Engineer: This site on the YcgL domain-containing protein CPS_3517, from Colwellia psychrerythraea, mixes charged helical residues with hydrophobic strand and loop residues. How does an antibody Fv accommodate both?

Target: MLCAIYKSARKAQTYLFVNKRDDFSSVPEGLMKTFGTPNLVTLINLATKDKLAMADLEKVKKNLIEKGFYLQLPPPQEDLLKEHKAAMAAEKEQGEL

Starting design: VH: QVQLVQSGAEVKKPGASVKVSCKASGYTFTLYDTHWVRQAPGQGLEWMGYIDDKTGEAKYHQNFKDRVTMTRDTSISTAYMELSRLRSDDTAVYYCARLMMIGVIPIGLDYWGQGTTVTVSS VL: DIVMSQSPSSLSASVGDRVTITCKSSQSVYNSYAGLDYLAWYQQKPGKSPKLLIYWASSRESGVPDRFSGSGSGTDFTLTISSLQPEDFATYYCQQLLRGITFGQGTKLEIK

Predicted starting complex, target first:
């Protein structure tokens, strides 16, 4: 599974993965506007990787297969996931912030 | 192909409990959260909560937290929702749905089960 | 909860019409870190499960026809169907995903 990784010119430490170099047809227009000019960083073969330094390999693969792209936001990404899951849960337990 | 298949319709008396199952196929179950949404007859959609299918951690909407339990069995790719102390106003269609995300960014509930009708009557 | 209010609650329209449905949230659904509005639209036909149409306010889900479009930001959102087809008569729901999940009350679109 080959993919191309691009860096955002507009958002620090933000990376976009696509299945084919220079092909952004699967990326929503609104996201491309927020991402700005994509600057190619590298081409990688995910099939030969056991892990990625900055991202969960299985989640990257599933996004690329199902949606044709993956977006990596700046660290710490685990903290962002906790915030989204906490906000999505019915956490109206008052007094805990 | 992604598919969520729910257990069949249930008729219950007030005070009883119901447990609805949701079997996933066509995707890696532990990479997605499973959400539960209900819809009373002629009414809109009401979110009940979700379970993290990898960790088994569940979060419930405040309206259900005292009566609902969401669990899963990863060995058979199945999520469960149990609602106790049933009342007549719990009569509804109960849906499971998976949450699609890009990285940490939620997209939405992209695949839904067919729904399970639960009727609570004396 | 973030309250989602849809307008109108119902409408009648003819095949070929342009239809606009609005959704207002009680507080912003914009996530500044992601740079996106966490707003989705669903279509539901009688006896069927909801179907995801639009996500991030304006992004069309795969397989959804071009006549469906979403717009808006922050608290004010619009679903537009540019030329109604017979299969578009359904109930439409907006949904926020910023803090938990809340659905709008729905907009029923009926054939005239």
């Amino acid at each position: 599974m080959l993919c191309a990784i691009y860096k955002s010119a507009r958002k620090a430490q933000t990376y976009l993965f696509v299945n084919k170099r220079d092909d952004f047809s699967s990326v929503p227009e609104g996201l491309m506007k927020t991402f700005g000019t994509p600057n190619l960083v590298t081409l990688i073969n995910l099939a030969t990787k056991d892990k990625l330094a900055m991202a969960d390999l299985e989640k990257v693969k599933k996004n690329l297969i199902e949606k044709g792209f993956y977006l990596q936001l700046p660290p710490p990404q685990e903290d962002l996931l906790k915030e989204h899951k906490a906000a999505m849960a019915a956490e109206k337990e008052q007094g805990e912030l | 192909q992604v598919q969520l298949v729910q257990s069949g319709a249930e008729v219950k008396k007030p005070g009883a409990s119901v447990k609805v199952s949701c079997k996933a196929s066509g995707y890696t179950f532990t990479l997605y959260d499973t959400h539960w949404v209900r819809q009373a007859p002629g009414q809109g959609l009401e979110w009940m909560g979700y379970i993290d299918d990898k960790t088994g951690e569940a979060k419930y909407h405040q309206n259900f937290k005292d009566r609902v339990t969401m669990t899963r069995d990863t060995s058979i790719s199945t999520a469960y929702m149990e609602l106790s102390r049933l009342r007549s106003d719990d009569t509804a269609v109960y849906y499971c749905a998976r949450l699609m995300m890009i990285g940490v960014i939620p997209i939405g509930l992209d695949y839904w089960g067919q729904g399970t009708t639960v009727t609570v009557s004396s | 909860d973030i309250v989602m209010s849809q307008s109108p609650s119902s409408l009648s329209a003819s095949v070929g019409d342009r239809v606009t449905i609005t959704c207002k949230s009680s507080q912003s659904v914009y996530n500044s870190y992601a740079g996106l509005d966490y707003l989705a639209w669903y279509q539901q036909k009688p006896g069927k499960s909801p179907k995801l149409l639009i996500y991030w306010a304006s992004s069309r889900e795969s397989g959804v026809p071009d006549r469906f479009s979403g717009s808006g930001s922050g608290t004010d959102f619009t679903l537009t169907i540019s030329s109604l087809q017979p299969e578009d008569f359904a109930t439409y729901y907006c949904q926020q995903l910023l803090r938990g999940i809340t659905f709008g009350q729905g907009t029923k679109l009926e054939i005239k």

Analyst: We can compare candidates with the working design, the best so far. All structures and binding outcomes here are predictions from modeled interfaces, not measurements. H: and L: mark the heavy and light chains, target residues have no prefix, and numbering is sequential along each chain.

Engineer: What do H:I105V and H:I107L do in CDR-H3?

Analyst: Predicted binding is about the same. H:Leu107 rests against Lys67 as isoleucine does, while the shorter H:Val105 only grazes Leu71 and Leu73 instead of packing against Leu73. The start remains the working design.

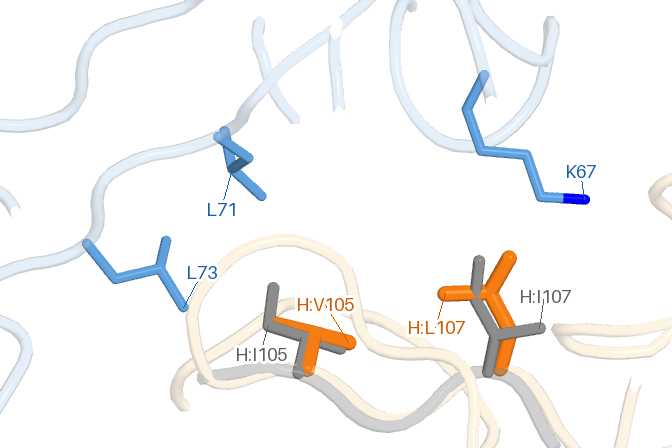
H:I105V and H:I107L, with old side chains gray, new ones orange, and target Lys67, Leu71 and Leu73 blue. In every panel, a dashed line is a polar contact in that particular model; the text goes by what most predictions agree on, which may be fewer bonds.

Engineer: And L:Y38K in CDR-L1?

Analyst: Predicted binding is weaker. Lysine hydrogen-bonds to His84, which tyrosine only brushes, but packing against Leu80 and Ala87 is lost elsewhere. The new bond may not repay those losses.

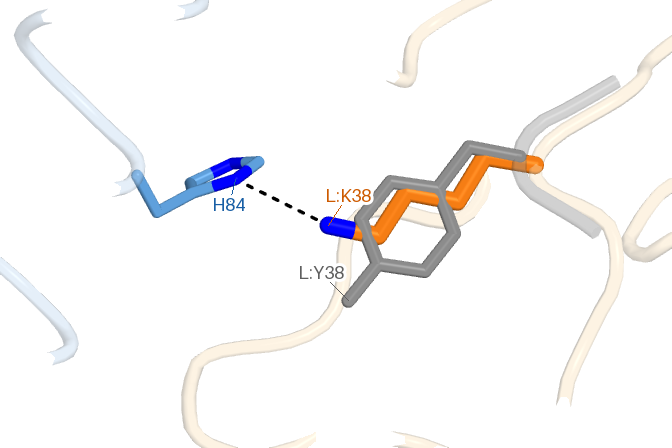
L:Y38K beside target His84.

Engineer: How about H:Y32R, H:G103I and L:N31E, across three loops?

Analyst: Predicted binding is far weaker, and no reliable pose emerges. Originally, H:Tyr32 hydrogen-bonds to Glu66 and the H:Gly103 backbone to Asn63, while L:Asn31 has no steady partner. Isoleucine might crowd the glycine's position, but no edit is isolated.

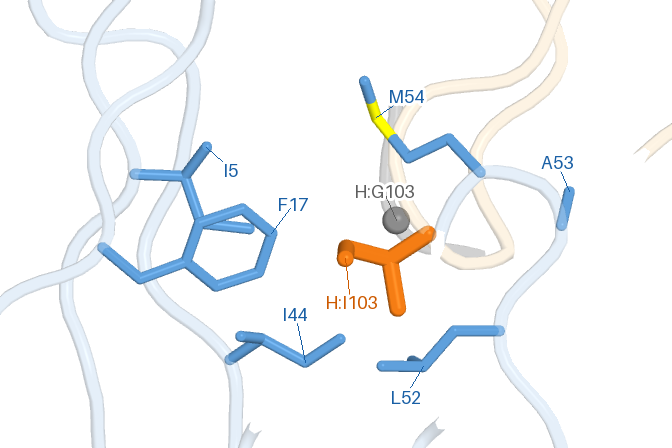
H:G103I with target Ile5, Phe17 and Ile44, the old binder overlaid on the new pose.

Engineer: What about H:I102S and H:P106Q in CDR-H3, with L:L98Y in CDR-L3?

Analyst: They give much weaker predicted binding, with no dependable placement. H:Ile102 normally nestles among Asn63, Lys67, Phe69, Tyr70 and Leu71, H:Pro106 meets His84, and L:Leu98 skims Ala87. Small, polar serine probably cannot fill isoleucine's space, though all three edits could contribute.

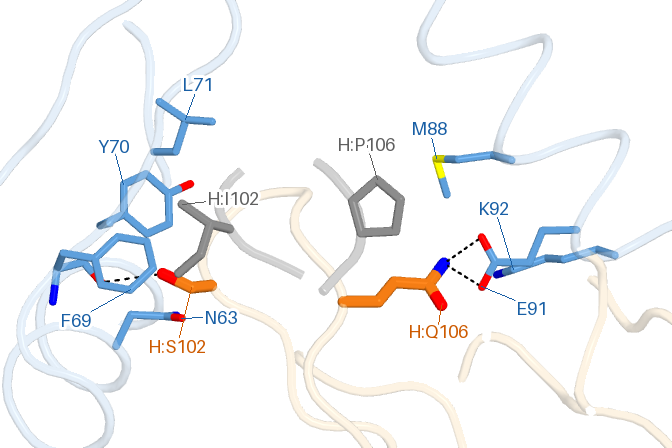
H:I102S and H:P106Q with target Asn63, Phe69, Tyr70, Leu71 and Met88.

Engineer: Suppose H:D33G in CDR-H1 accompanies H:V104W in CDR-H3?

Analyst: Predicted binding weakens. Glycine gives up the salt bridge to Lys85, and tryptophan lies against Leu73 and His84 instead of valine's Gln77, Leu80 and Leu81. The pose also shifts, so the cause may extend beyond either residue.

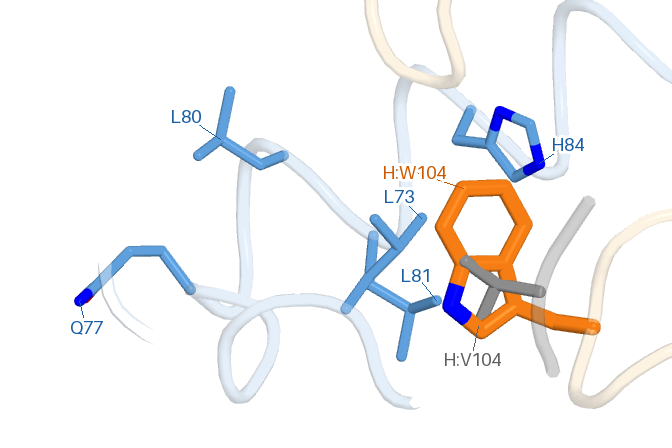
H:V104W among target Leu73, Gln77, Leu80, Leu81 and His84.

Engineer: What does L:S59T do in CDR-L2?

Analyst: It leaves predicted binding essentially unchanged. Both small hydroxyl-bearing residues sit against Pro28, so the added methyl seems tolerated. It is not carried forward.

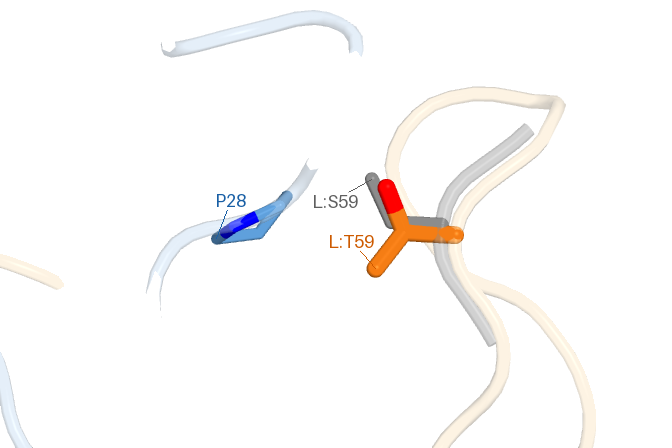
L:S59T beside target Pro28.

Engineer: And H:L31I in CDR-H1?

Analyst: This candidate has weaker predicted binding. Both isomers lean on Glu58 and Lys62, so those contacts don't explain it. Branching nearer the backbone may fit less comfortably.

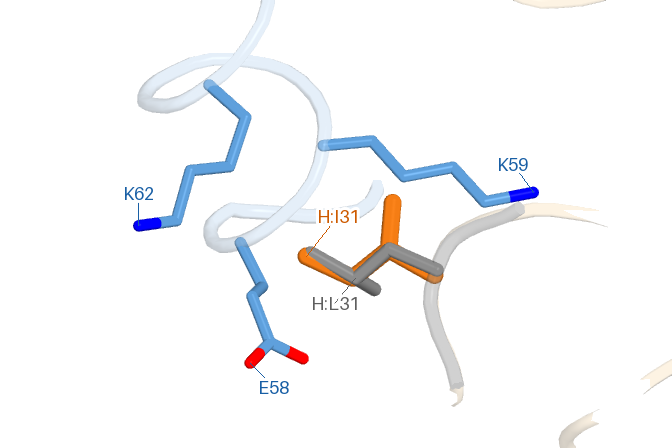
H:L31I with target Glu58, Lys59 and Lys62.

Engineer: How do H:M101S in CDR-H3 and L:Y33R in CDR-L1 fare?

Analyst: Predicted binding is stronger, and both enter the working design. H:Ser101 keeps methionine's backbone hydrogen bond to Asn63. L:Arg33 retains tyrosine's Leu73 packing and bond to the Pro74 backbone, but packs against Pro76 instead of Pro74 and Leu80.

The pose shifts: L:Ser32 takes over the backbone bond to Lys11, H:Asp53 gains a salt bridge to Lys59, and H:Asp33 loses its bridge to Lys85. Neither edit can take sole credit.

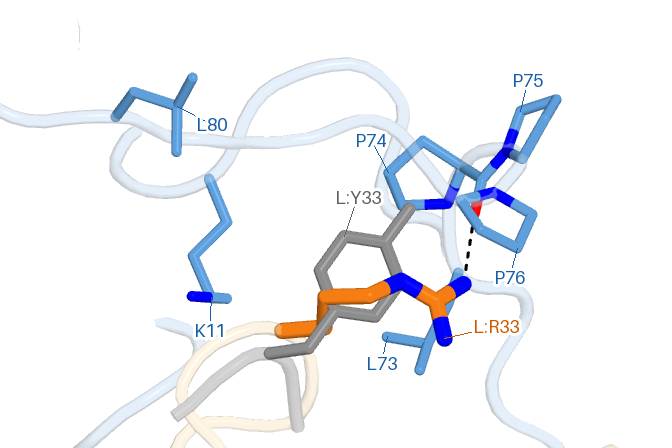
L:Y33R with target Lys11, Leu73, Pro74, Pro76 and Leu80.

Engineer: What about H:L31V with the CDR-L1 edits L:S32Q and L:L36Y?

Analyst: Predicted binding becomes far weaker, leaving the pose uncertain. In the working design, H:Leu31 meets Glu58 and Lys62, L:Ser32 bonds to Lys11, and L:Leu36 touches target Leu31. Shrinking one residue while enlarging two may spoil the fit.

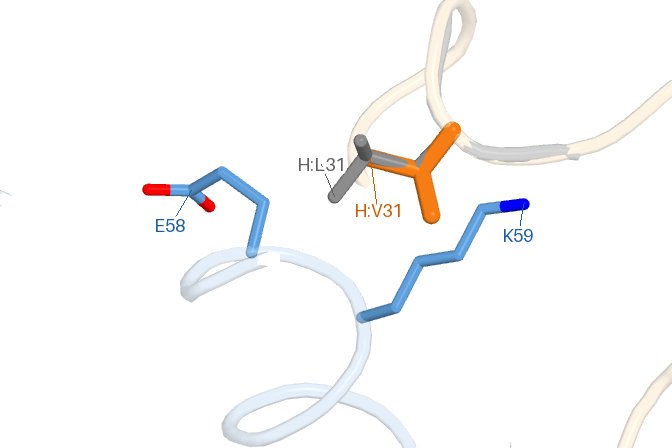
H:L31V near target Glu58 and Lys59, the old binder overlaid on the new pose.

Engineer: And H:M100Q in CDR-H3?

Analyst: Predicted binding holds about level. Glutamine preserves the Lys67 packing and adds hydrogen bonds to Lys62 and Glu66, perhaps only repaying the cost of shedding water. Methionine stays.

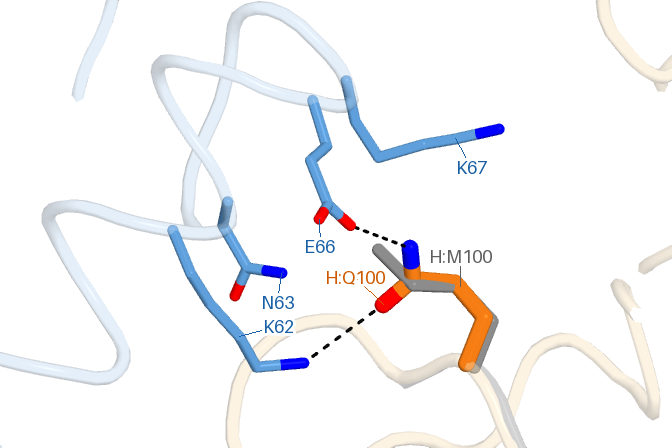
H:M100Q with target Lys62, Asn63, Glu66 and Lys67.

Engineer: What follows from H:V104T in that loop?

Analyst: There is little change in predicted binding. Valine now only grazes Leu73, whereas threonine hydrogen-bonds to Glu96 and pairs backbones with Leu97. These bonds at the target's tail bring no evident benefit, and valine remains.

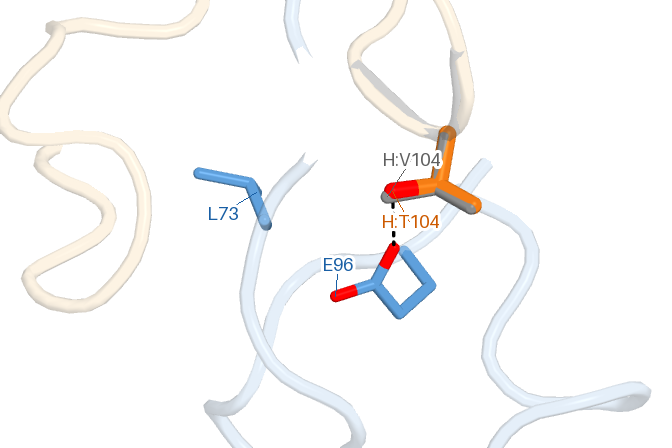
H:V104T with target Leu73 and Glu96, the old binder overlaid on the new pose.

Engineer: How about H:L31R, L:A34L and L:W56V together?

Analyst: Predicted binding is much weaker, without a trustworthy pose. Besides replacing H:Leu31, this enlarges L:Ala34, close to Lys11, Thr34 and Leu73, and removes the CDR-L2 tryptophan covering target Pro28, Leu31 and Phe69. Losing that broad ring plausibly hurts, but its share is unknown.

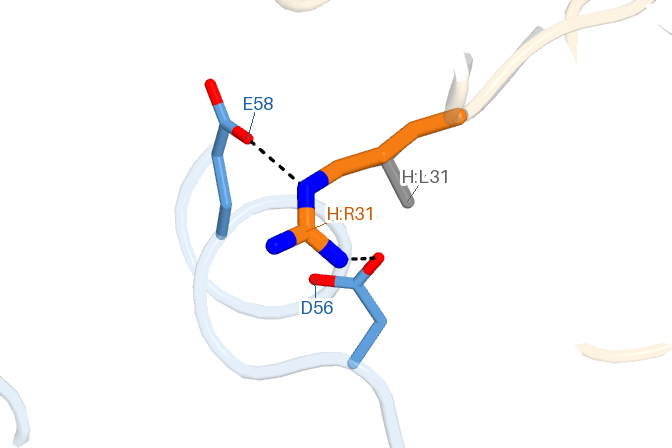
H:L31R near target Asp56 and Glu58, the old binder overlaid on the new pose.

Engineer: What does L:R33W do?

Analyst: It makes predicted binding far weaker. Tryptophan keeps the bond to the Pro74 backbone and spreads over Leu73, Pro74, Pro75 and Glu83. However, the pose moves, and H:Leu31 and H:Tyr32 each lose an interaction with Lys62. Accommodating the ring may compromise the fit elsewhere.

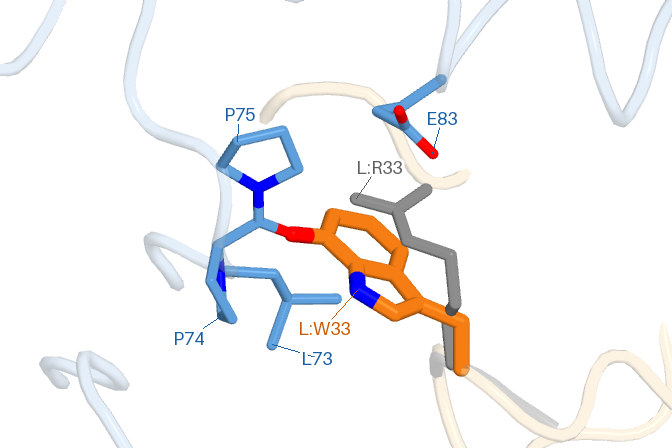
L:R33W with target Leu73, Pro74, Pro75 and Glu83, the old binder overlaid on the new pose.

Engineer: And H:D53Q in CDR-H2?

Analyst: Weaker binding is predicted. Neutral glutamine loses aspartate's salt bridge to Lys59 and finds no steady partner, suggesting that negative charge is useful here.

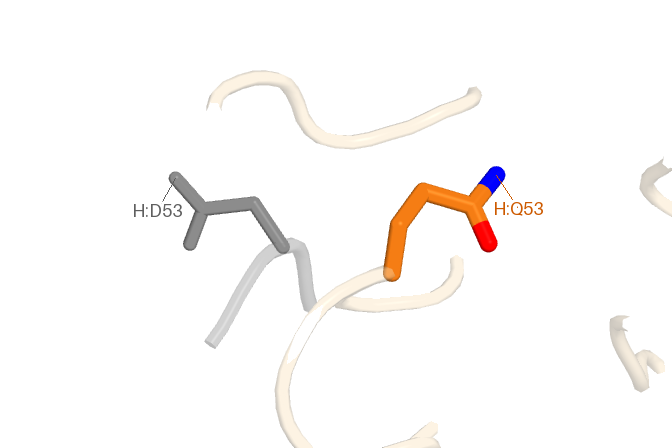
H:D53Q, the old binder overlaid on the new pose, with no target residue close enough to draw.

Engineer: What about H:I105V on its own?

Analyst: Predicted binding comes out stronger, so valine joins the working design. Both residues pack against Leu73, leaving the gain unexplained by contacts. The earlier neutral result includes H:I107L and a different background, either of which might mask a benefit.

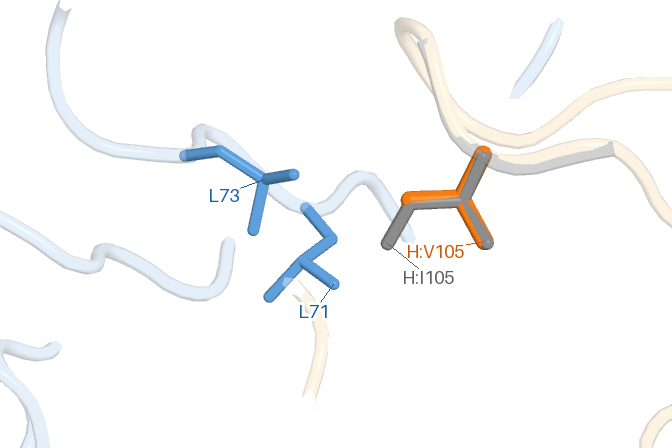
H:I105V beside target Leu71 and Leu73.

Engineer: Suppose the framework edit L:Y55M accompanies L:S59T?

Analyst: The pair has weaker predicted binding. L:Thr59 still meets Pro28, but methionine abandons tyrosine's contact there and merely brushes Lys67. CDR-H3 packing against Leu73 also goes. Since L:S59T alone is neutral in the starting design, the missing ring is the likelier cause.

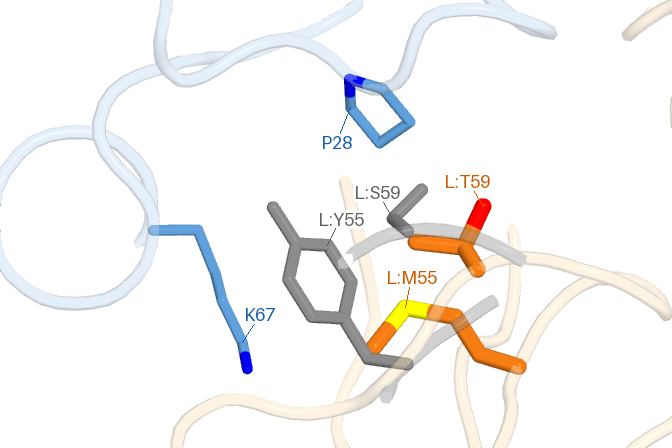
L:Y55M and L:S59T with target Pro28 and Lys67.

Engineer: And H:V104T with L:S59V?

Analyst: Predicted binding is weaker. H:Thr104 loosens valine's current packing against Leu73. L:Val59 keeps the Pro28 contact, but L:Tyr55 loses it, and CDR-L1 loses contacts with target Leu31 and Thr34. Removing serine's hydroxyl may unsettle this patch, though that edit is not isolated.

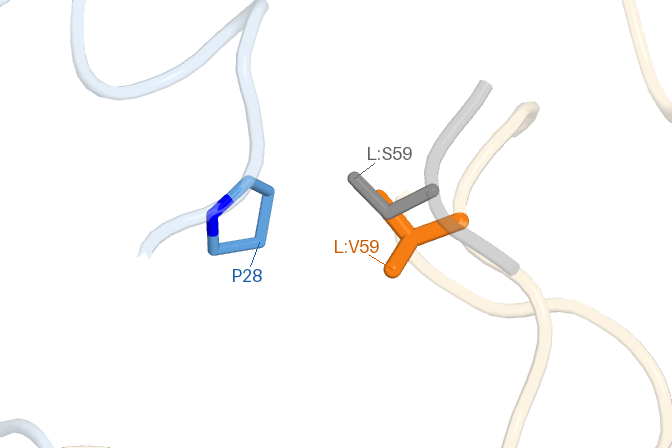
L:S59V beside target Pro28.

Engineer: How does H:L31E fare?

Analyst: Its predicted binding is far weaker. Glutamate forms a salt bridge with Lys62, but sacrifices leucine's packing and backbone bond and puts negative charge beside Glu58. The H:Asp53 bridge to Lys59 also disappears. Repulsion and lost contacts probably outweigh the new attraction.

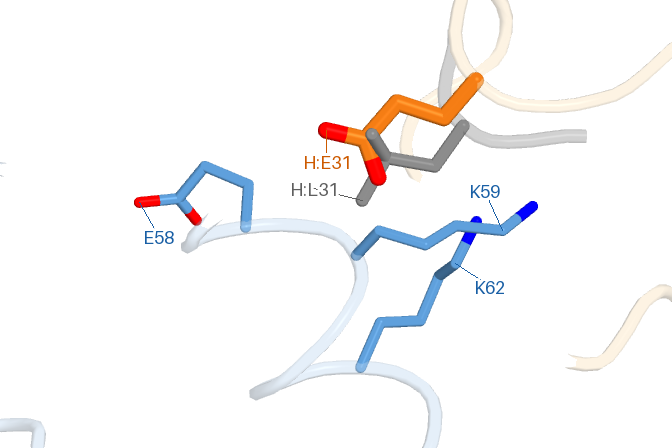
H:L31E with target Glu58, Lys59 and Lys62.

Engineer: What about H:D52E in CDR-H2, H:V104T, and L:R99N in CDR-L3?

Analyst: Together they give stronger predicted binding, and all are kept. H:Glu52 and L:Asn99 lack steady target contacts, like the residues they replace, while H:Thr104 touches Leu73 more lightly than valine. The contacts do not account for the improvement.

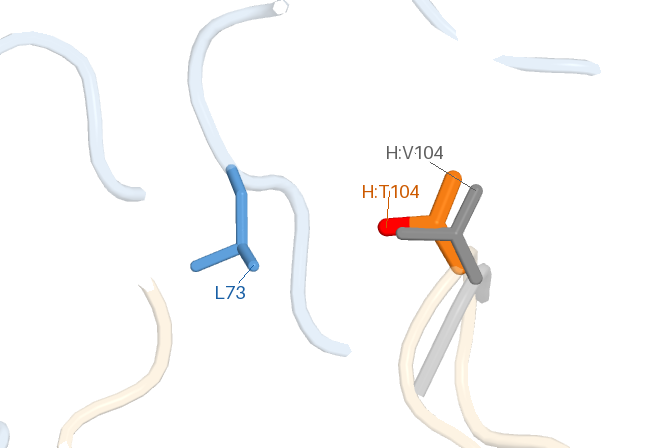
H:V104T beside target Leu73.

Engineer: Which candidate ranks highest overall?

Analyst: That one, carrying H:D52E, H:M101S, H:V104T, H:I105V, L:Y33R and L:R99N. Its predicted binding is far stronger than the start's, and its interface is modeled with confidence.

Final design: VH: QVQLVQSGAEVKKPGASVKVSCKASGYTFTLYDTHWVRQAPGQGLEWMGYIEDKTGEAKYHQNFKDRVTMTRDTSISTAYMELSRLRSDDTAVYYCARLMSIGTVPIGLDYWGQGTTVTVSS VL: DIVMSQSPSSLSASVGDRVTITCKSSQSVYNSRAGLDYLAWYQQKPGKSPKLLIYWASSRESGVPDRFSGSGSGTDFTLTISSLQPEDFATYYCQQLLNGITFGQGTKLEIK

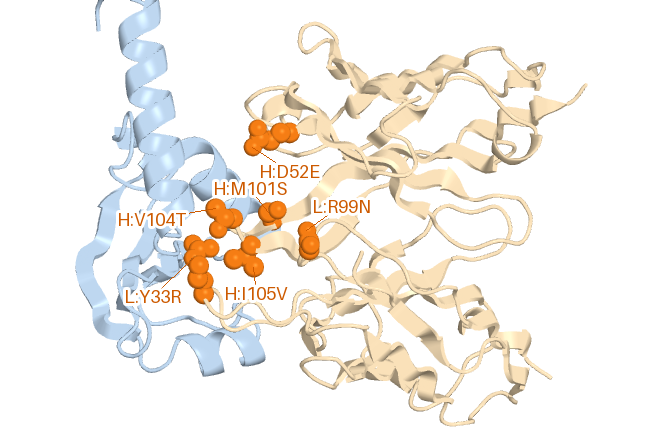
The final complex, with the target pale blue, the binder pale orange, and side chains differing from the start as orange spheres.

Engineer: So what does this target want from a binder?

Analyst: Along the charged helix, the predictions favor leucine at H:31 against Glu58 and Lys62, and an acidic H:Asp53 facing Lys59. The favored interface also pairs H:Tyr32 and H:Arg98 with Glu66, L:Glu61 with Lys67, and the backbones of H:Ser101 and H:Gly103 with Asn63.

On the hydrophobic surface, they favor aliphatic H:Ile102 against Phe69, Tyr70 and Leu71, compact H:Val105 on Leu73, and aromatic L:Tyr55 and L:Trp56 around Pro28, with serine or threonine at L:59. Slender L:Arg33 suits the loop from Leu73 to Pro76. Several of these preferences rest only on combined edits or retained contacts.

The predictions argue against glutamate or isoleucine at H:31, tryptophan at L:33, and neutral glutamine at H:53. Extra hydrogen bonds alone bring no dependable gain, especially when existing packing is lost.